Interviewer: How does a nanobody hold a surface where greasy and aromatic side chains lie among charges of both signs? That is the problem posed by our target, an RNA ligase/cyclic nucleotide phosphodiesterase family protein from Prunus.

The target sequence is: MENSVQDTLEELLESKDERQTYSLWAIPTDDVSCRIKKLMEGLRAEFGGPKIEPHITLTGSIRMSPDDVLNKFEALEDPIQGYVPKVEAVITRRSYYQCVCILFQQPYFKKMYEILDYCCRHFDMFSHDLPHLALLYGNLTEEKRKRAQEKVSILDESITDLSFPIASVALYKTNYQDKTLKSWEKIAQKILRPR

The starting nanobody is: QVQLQESGGGLVQAGGSLRLSCAASGSFSFIFSTGWYRQAPGKEREFVAGIYFSGNTEYADSVKGRFTISRDNDTVYLQMNSLKPEDTAVYYCAAAIVLRDSGSYGYSYWGQGTQVTVSS

The two are predicted to dock like this:
């Protein structure tokens, strides 16, 4: 086996270009974000979990080099086109990242699914998830998940009437081994203009 | 309720072919997407191939030209040709399914996995 200074330098340079994990997020308007953050704080006070920035994942688990993902993000055209998601339901899941979630209405054009299809194809990704906004991350028992779901209605009794205007899309660097989310980082953002 | 049933795994010689099936059953409105993932021992689960309700498909680079995903009604197939020992893994199907009674939302569902072993 040859082990030289040149080989070591190339390994260091390769790690600089190594693929990393990203997500594309739709970010609601500030007023909606503030409302959702208060709801999230109430849930965390009883059930724990990390702070979450309110978002809808448009494409998750993107594996690309930093340069490639930025180029793809800069080339992305407005995927929302003024569409305003509306809450359908609050559900629970055994998944850590979807312990308590908002699901969105899709009553006639399946618009959210078309947006996800476009975004995923743009980043050469695939999604088997439905459009959602996580309110709580955690590994809760079934009993605690039911209580958390009920707690949402107590904390914000009109949540199921909420419209979800989107203010921006953002590219985040993520690390699914970091359950605190402290290493998760916004890399870039595009502010969307109402039309 | 809604279930995903995988089949078609097994042992095959390098260069051979297998066809995996993922059948969705139960009460639902439509399937937004169905994907295949695989996990080899000691490795992270990785995406293999997926198909959207639109008919659009995606493939991992490692399988392009060798694997073909297709759909017939609620059953999704993964045709795997020119198999290599590095394709050895447990293959899982996963689908985003919109429930019939709710009309607007659903869940991500996973199958239990099927073993594919490619011998040299």
């Amino acid at each position: 086996m040859e082990n030289s200074v040149q080989d070591t330098l190339e390994e260091l340079l390769e790690s600089k270009d190594e693929r990393q994990t990203y997500s594309l997020w739709a970010i609601p308007t500030d007023d909606v974000s503030c409302r959702i953050k208060k709801l999230m704080e109430g849930l965390r006070a009883e059930f724990g979990g990390p702070k979450i920035e309110p978002h809808i994942t448009l494409t998750g688990s993107i594996r690309m080099s930093p340069d490639d993902v930025l180029n793809k993000f800069e080339a992305l055209e407005d995927p929302i086109q003024g569409y305003v998601p509306k809450v359908e339901a609050v559900i629970t899941r055994r998944s850590y990242y979807q312990c308590v979630c908002i699901l969105f209405q899709q009553p006639y054009f399946k618009k959210m699914y078309e947006i996800l299809d476009y975004c995923c194809r743009h980043f050469d990704m695939f999604s088997h998830d439905l459009p959602h906004l996580a309110l709580l991350y955690g590994n809760l028992t079934e009993e605690k998940r039911k209580r958390a779901q009920e707690k949402v209605s107590i904390l914000d009794e009109s949540i199921t009437d909420l419209s979800f205007p989107i203010a921006s899309v953002a590219l985040y660097k993520t690390n699914y081994q970091d359950k605190t989310l402290k290493s998760w980082e916004k890399i870039a953002q595009k502010i969307l203009r109402p039309r | 309720q809604v279930q995903l049933q995988e089949s078609g795994g097994g042992l095959v010689q390098a260069g051979g072919s297998l066809r995996l099936s993922c059948a969705a059953s139960g009460s639902f409105s439509f399937i937004f997407s169905t994907g295949w993932y695989r996990q080899a021992p000691g490795k992270e689960r990785e995406f293999v191939a997926g198909i959207y309700f639109s008919g659009n498909t995606e493939y991992a680079d490692s399988v392009k030209g060798r694997f073909t995903i297709s759909r017939d009604n609620d059953t999704v197939y993964l045709q795997m040709n020119s198999l290599k020992p590095e394709d050895t893994a447990v293959y899982y199907c996963a689908a985003a399914i919109v429930l019939r009674d709710s009309g607007s939302y659903g869940y991500s569902y996973w199958g239990q996995g099927t073993q594919v072993t490619v011998s040299s």

Designer: It has to cover nonpolar surface without leaving polar groups stranded. Every structure and every change in binding here is computed, not measured. Numbering runs sequentially along each chain, without an antibody scheme, and each trial is compared with the parent, the best design so far.

Interviewer: How's binding affected by Y105->M/G106->W, in the binder's CDR3?

Designer: Negatively, by prediction. A ring gives way to a flexible chain, and glycine to a bulky indole. Neither the starting design nor the variant can be placed reliably on the target, so contacts can't explain the result.

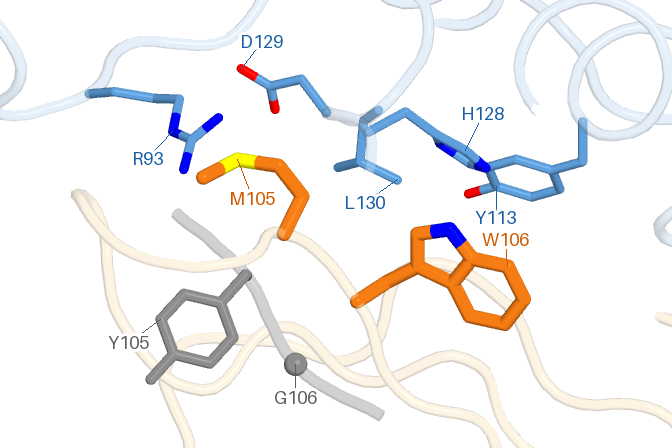
Y105->M/G106->W near target R93, Y113 and H128 to L130, with the old binder laid onto the new pose, old side chains gray, new ones orange and target residues blue. These views use one predicted model apiece and draw its polar contacts as dashes; the text counts only contacts that most of the models share.

Interviewer: Is E58->D/S108->G likely to gain or lose affinity?

Designer: Likely to lose it. The replacements shorten an acid in CDR2 and remove a hydroxyl from CDR3. The binding geometry is still uncertain, leaving the cause open.

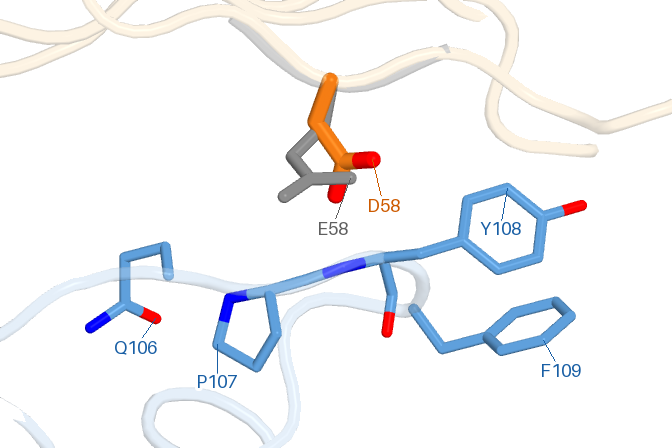
E58->D, with the old binder laid onto the new pose, beside target Q106, P107, Y108 and F109.

Interviewer: Could F53->L cost the binder some of its grip?

Designer: No, the predicted grip stays about as before. This CDR2 position remains hydrophobic, but there is no dependable pose to interpret. The starting design remains the parent.

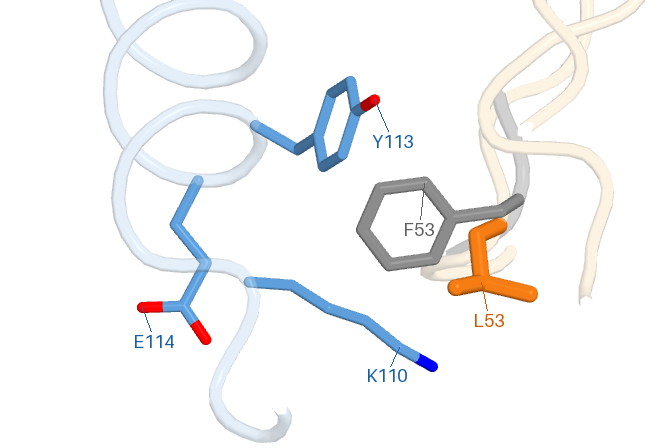
F53->L with target K110, Y113 and E114.

Interviewer: Give a verdict on Y52->F/V98->I: tighter, looser or the same?

Designer: Tighter in the model, and both are carried forward. A definite pose emerges, with F52 in CDR2 against target D117, C120 and F126, and I98 in CDR3 against target Y113. Dropping a hydroxyl may make the ring easier to bury, while isoleucine reaches farther than valine. Either could be responsible.

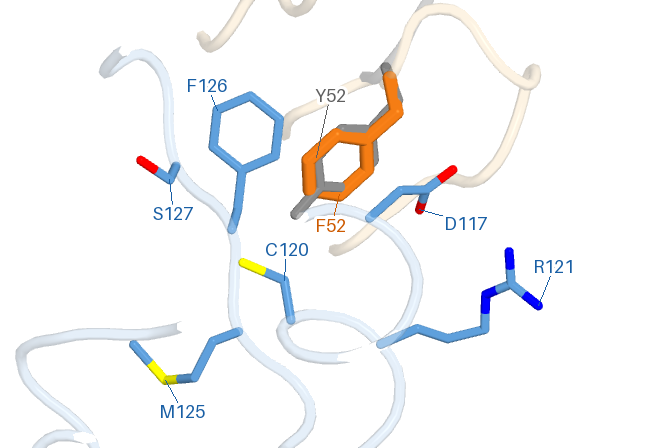
Y52->F among target D117, C120, R121 and M125 to S127.

Interviewer: What is the impact of A95->Y/G103->R on binding strength?

Designer: Predicted strength falls sharply. In the parent's CDR3, A95 grazes target H128 and G103 grazes target E88; the variant has no reliable placement. Arginine near an acid sounds attractive, but one or both large side chains may not fit.

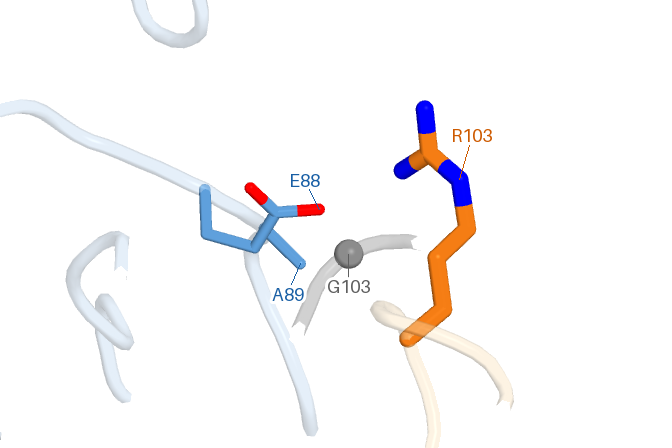
G103->R, laid onto the parent's pose, near target E88 and A89.

Interviewer: Predict what F52->Y/A96->N does to complex formation.

Designer: It is predicted to be strongly disfavoured. The hydroxyl returns to the ring lying against target C120 and F126, and a polar amide replaces the CDR3 methyl resting on target H128 and L130. The pose becomes uncertain again, perhaps because these polar groups are costly to bury.

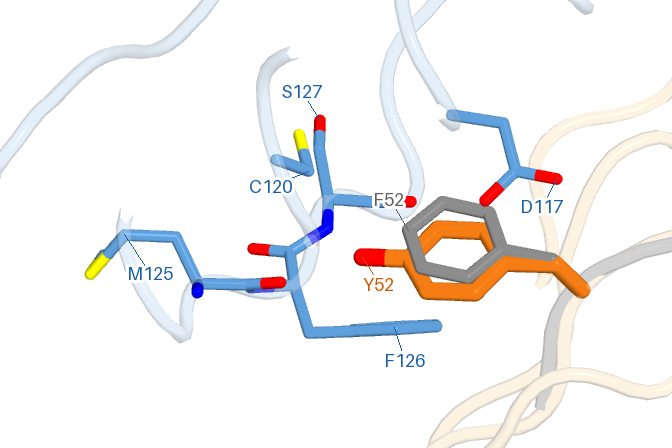
F52->Y, laid onto the parent's pose, with target D117, C120 and M125 to S127.

Interviewer: How does Y107->D affect binding?

Designer: Very positively, by prediction, and this becomes the parent. The CDR3 tyrosine only brushes target L130, whereas aspartate lies against target R93 and forms a salt bridge. The binder's G106 backbone also gains a hydrogen bond to that arginine. Elsewhere, binder F53 picks up target Y113 and binder I98 target L130, while binder F30 and Y105 lose target K110 and L103 respectively. This replacement stands alone, and charge pairing is the likeliest reason for its effect.

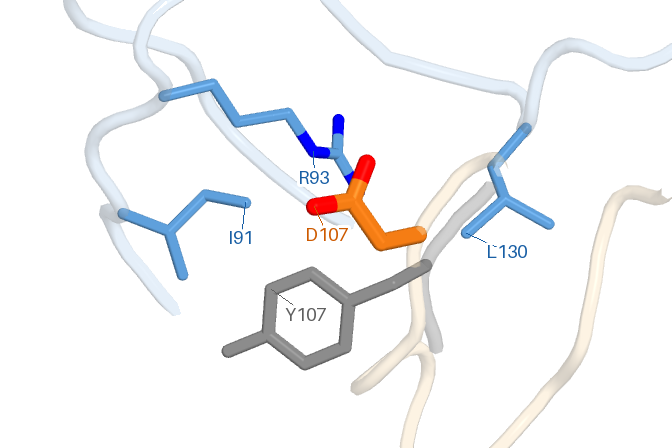
Y107->D with target I91, R93 and L130.

Interviewer: Would you expect T57->A/G106->Q to gain or lose affinity?

Designer: I'd expect a loss. In CDR2, position 57 gives up a faint contact with target R121. Glutamine at 106 merely skims target R93 and L130, without glycine's backbone hydrogen bond, and binder S108 loses its hydrogen bonds to target H128 and D129. New packing by binder I98 and Y105 apparently doesn't compensate.

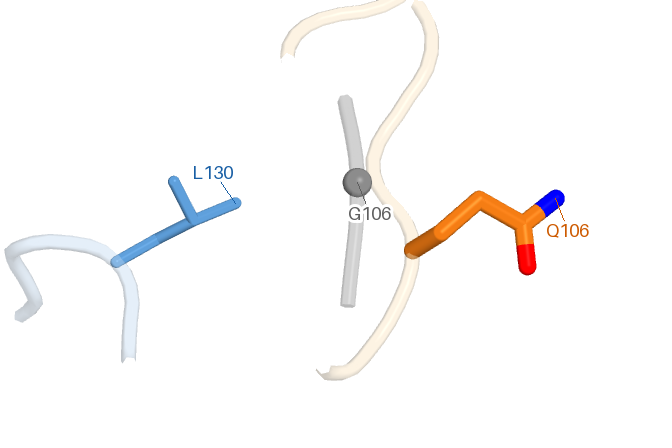
G106->Q beside target L130.

Interviewer: Could F32->L/S54->T loosen the grip?

Designer: No, the modelled grip tightens greatly, and both are kept. In CDR1, L32 reaches target F109 as well as Y113, which phenylalanine already meets. Neighbouring binder S33 gains packing and a hydrogen bond with that tyrosine, as binder F30 and I98 let go of it. In CDR2, T54 preserves serine's hydrogen bond to target D117. Leucine may let CDR1 settle better, though threonine could share the credit.

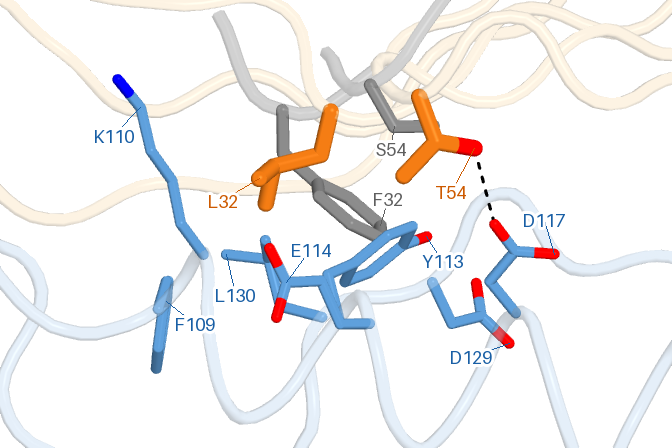
F32->L/S54->T with target residues including F109, K110, Y113 and D117.

Interviewer: Tighter, looser or the same for G106->A/S108->E?

Designer: Much looser, the prediction says, with no trustworthy pose left. The parent's S108 hydrogen-bonds to both the backbone and side chain of target H128, while its G106 lightly touches target R93, L103 and L130. Glutamate can't donate hydrogen bonds as serine does, and alanine may restrict the loop's backbone.

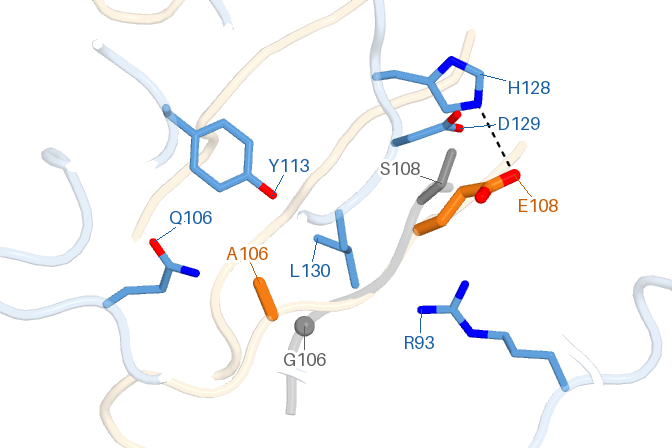
G106->A/S108->E with target residues including R93, H128, D129 and L130.

Interviewer: Identify the impact of D107->W/S108->Y on binding strength.

Designer: Computed strength drops steeply, and the binder no longer finds a clear position. Large rings replace both the acid paired with target R93 and the serine bonded to target H128. Lost charge pairing and crowding are both plausible causes.

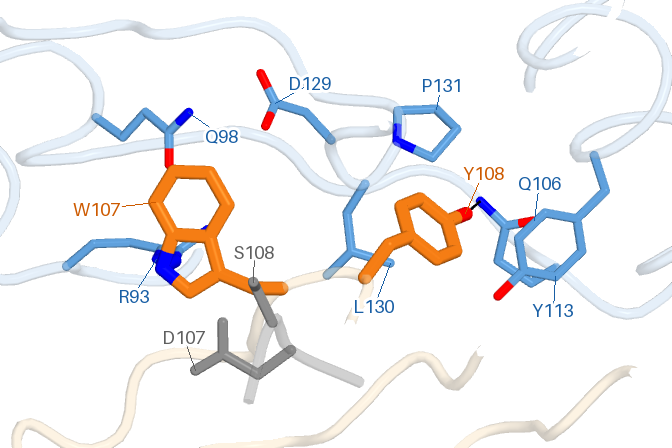
D107->W/S108->Y with target residues including R93, D129, L130 and P131.

Interviewer: What do you predict for complex formation with L32->Y?

Designer: It is predicted to be heavily disfavoured. Tyrosine keeps leucine's contact with target Y113 but misses target F109. Binder S33 loses its hydrogen bond and packing with target Y113, and binder F52 loses that ring too, although CDR3 gains some packing. The S33 bond is also absent with phenylalanine at 32, suggesting that an aromatic ring there disturbs its neighbours.

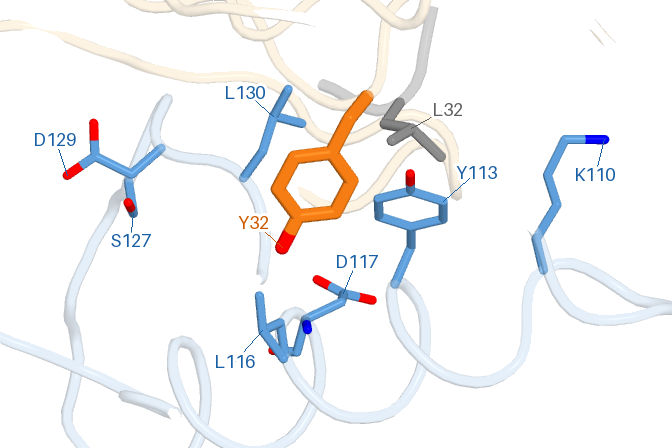
L32->Y with target residues including K110, Y113, L116 and D117.

Interviewer: How's binding affected by S33->Y?

Designer: Very negatively in the prediction. This CDR1 serine nestles against target Y113 and F126, hydrogen-bonding to the former and to the backbone of target S127. With tyrosine, the pose is unresolved. It also has a hydroxyl, but its ring probably carries that group far beyond those partners.

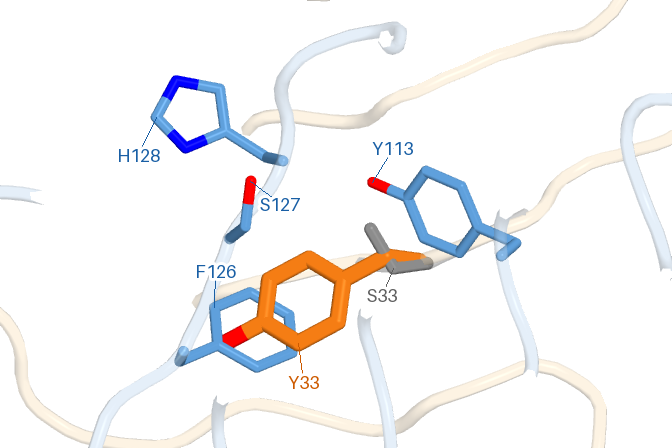
S33->Y, laid onto the parent's pose, with target Y113, F126, S127 and H128.

Interviewer: Assess N56->E/I98->V: is affinity gained or lost?

Designer: Likely lost, by a wide margin. In CDR2, N56 hydrogen-bonds to target D117 and rests against target R121. Glutamate retains only the arginine contact, and may be repelled by the aspartate. Meanwhile, valine at 98 keeps target F109 but no longer reaches target Q106. The two effects can't be separated.

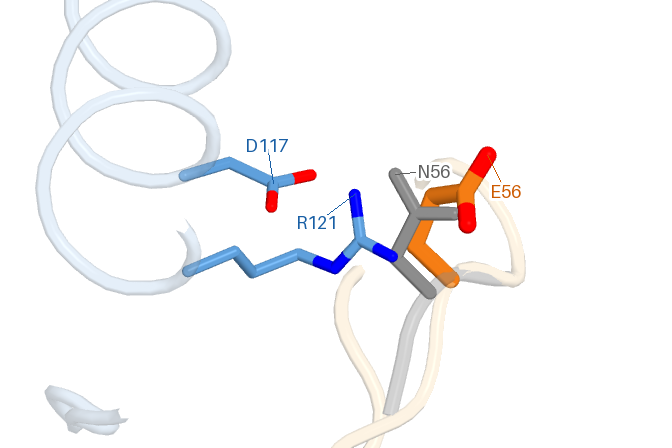
N56->E with target D117 and R121.

Interviewer: Could E58->I/D101->G cost some grip?

Designer: No, the predicted grip tightens, making this the parent. Binder E58 sits close to target D124, acid against acid. Isoleucine removes that pairing, keeps contact with target R121 and adds the hydrophobic target residues M125 and F126. In the binder's framework, K64 gains a salt bridge to target D124, though D61 brings another negative charge near it. Position 101 in CDR3 has no lasting contact either way, so the contacts point to 58 without proving it responsible.

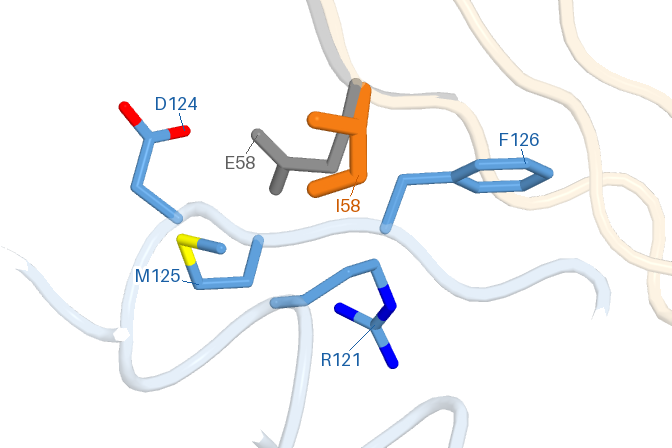
E58->I with target R121, D124, M125 and F126.

Interviewer: Your verdict on G50->W/I98->L?

Designer: Far looser, as modelled, and without a credible pose. G50 in CDR2 just reaches target F126, so there may be no room for an indole. Leucine moves the branch of a side chain that lies against target Q106 and F109, which could also matter.

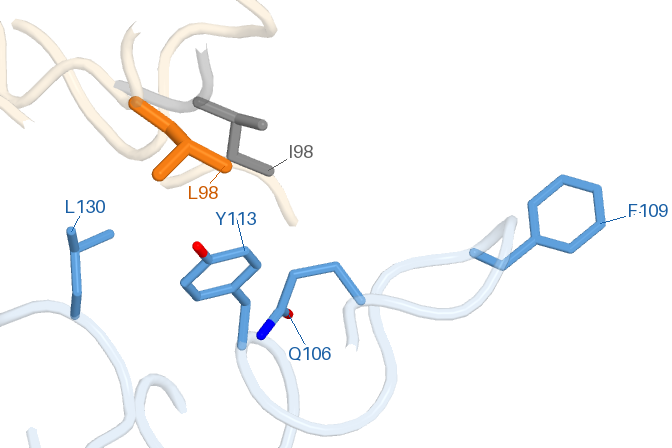
I98->L with target Q106, F109, Y113 and L130.

Interviewer: What does F53->M/G106->W do to binding strength?

Designer: It is predicted to decrease, so the parent stays. Methionine keeps target K110 and Y113 but loses E114. Tryptophan spreads over target R93, L103, D129 and L130, yet forfeits the backbone hydrogen bond to R93. The pose shifts, and binder S33 and A96 stop packing against target Y113. The added contacts apparently don't repay that disruption.

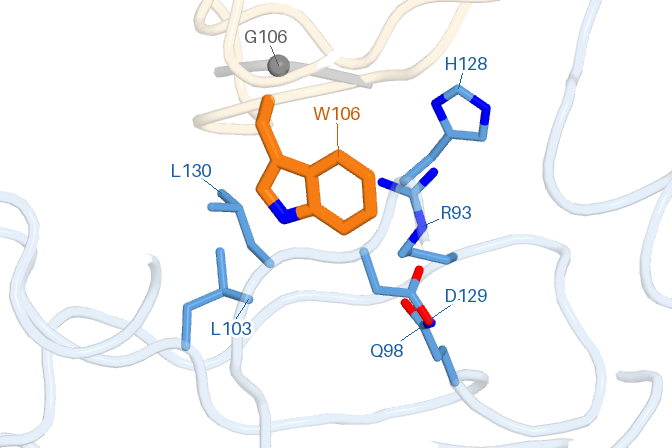
G106->W, with the old binder laid onto the new pose, near target R93, Q98, L103 and H128 to L130.

Interviewer: Which design comes out best overall?

Designer: The one carrying F32->L/Y52->F/S54->T/E58->I/V98->I/D101->G/Y107->D. It has a confidently modelled interface and is predicted to bind far better than the start.

Its sequence is: QVQLQESGGGLVQAGGSLRLSCAASGSFSFILSTGWYRQAPGKEREFVAGIFFTGNTIYADSVKGRFTISRDNDTVYLQMNSLKPEDTAVYYCAAAIILRGSGSYGDSYWGQGTQVTVSS

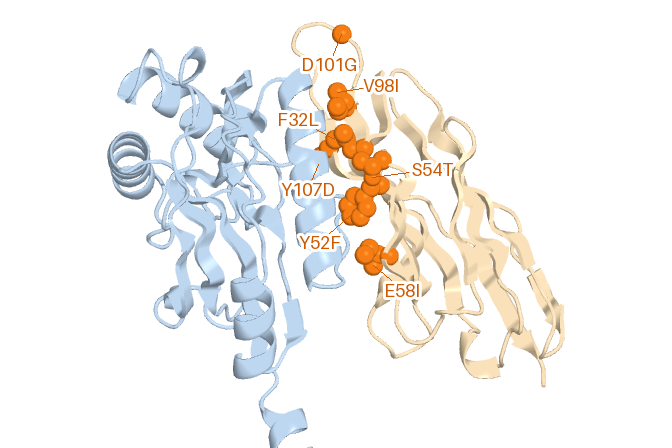
The whole final complex, with the target pale blue, the binder pale orange and side chains that differ from the start as orange spheres.

Interviewer: So what does this target want from a binder?

Designer: The predictions favour hydrophobic side chains along the target's helical stretch from Q106 to R121 and the adjoining M125 and F126, supplied by binder L32, F52, F53, I58 and I98. They also favour short polar partners: binder D107 for target R93, binder T54 and N56 for target D117, binder S33 for target Y113 and S127, and binder S108 for target H128.

Single replacements support aspartate at binder position 107, leucine at 32 and serine at 33, each over tyrosine. Paired replacements suggest, less firmly, keeping glycine at 106 and small residues at 50, 95, 96, 103 and 108. They also argue against a hydroxyl on the ring at 52, and against acids at 56 and 58, which face the target's own D117 and D124.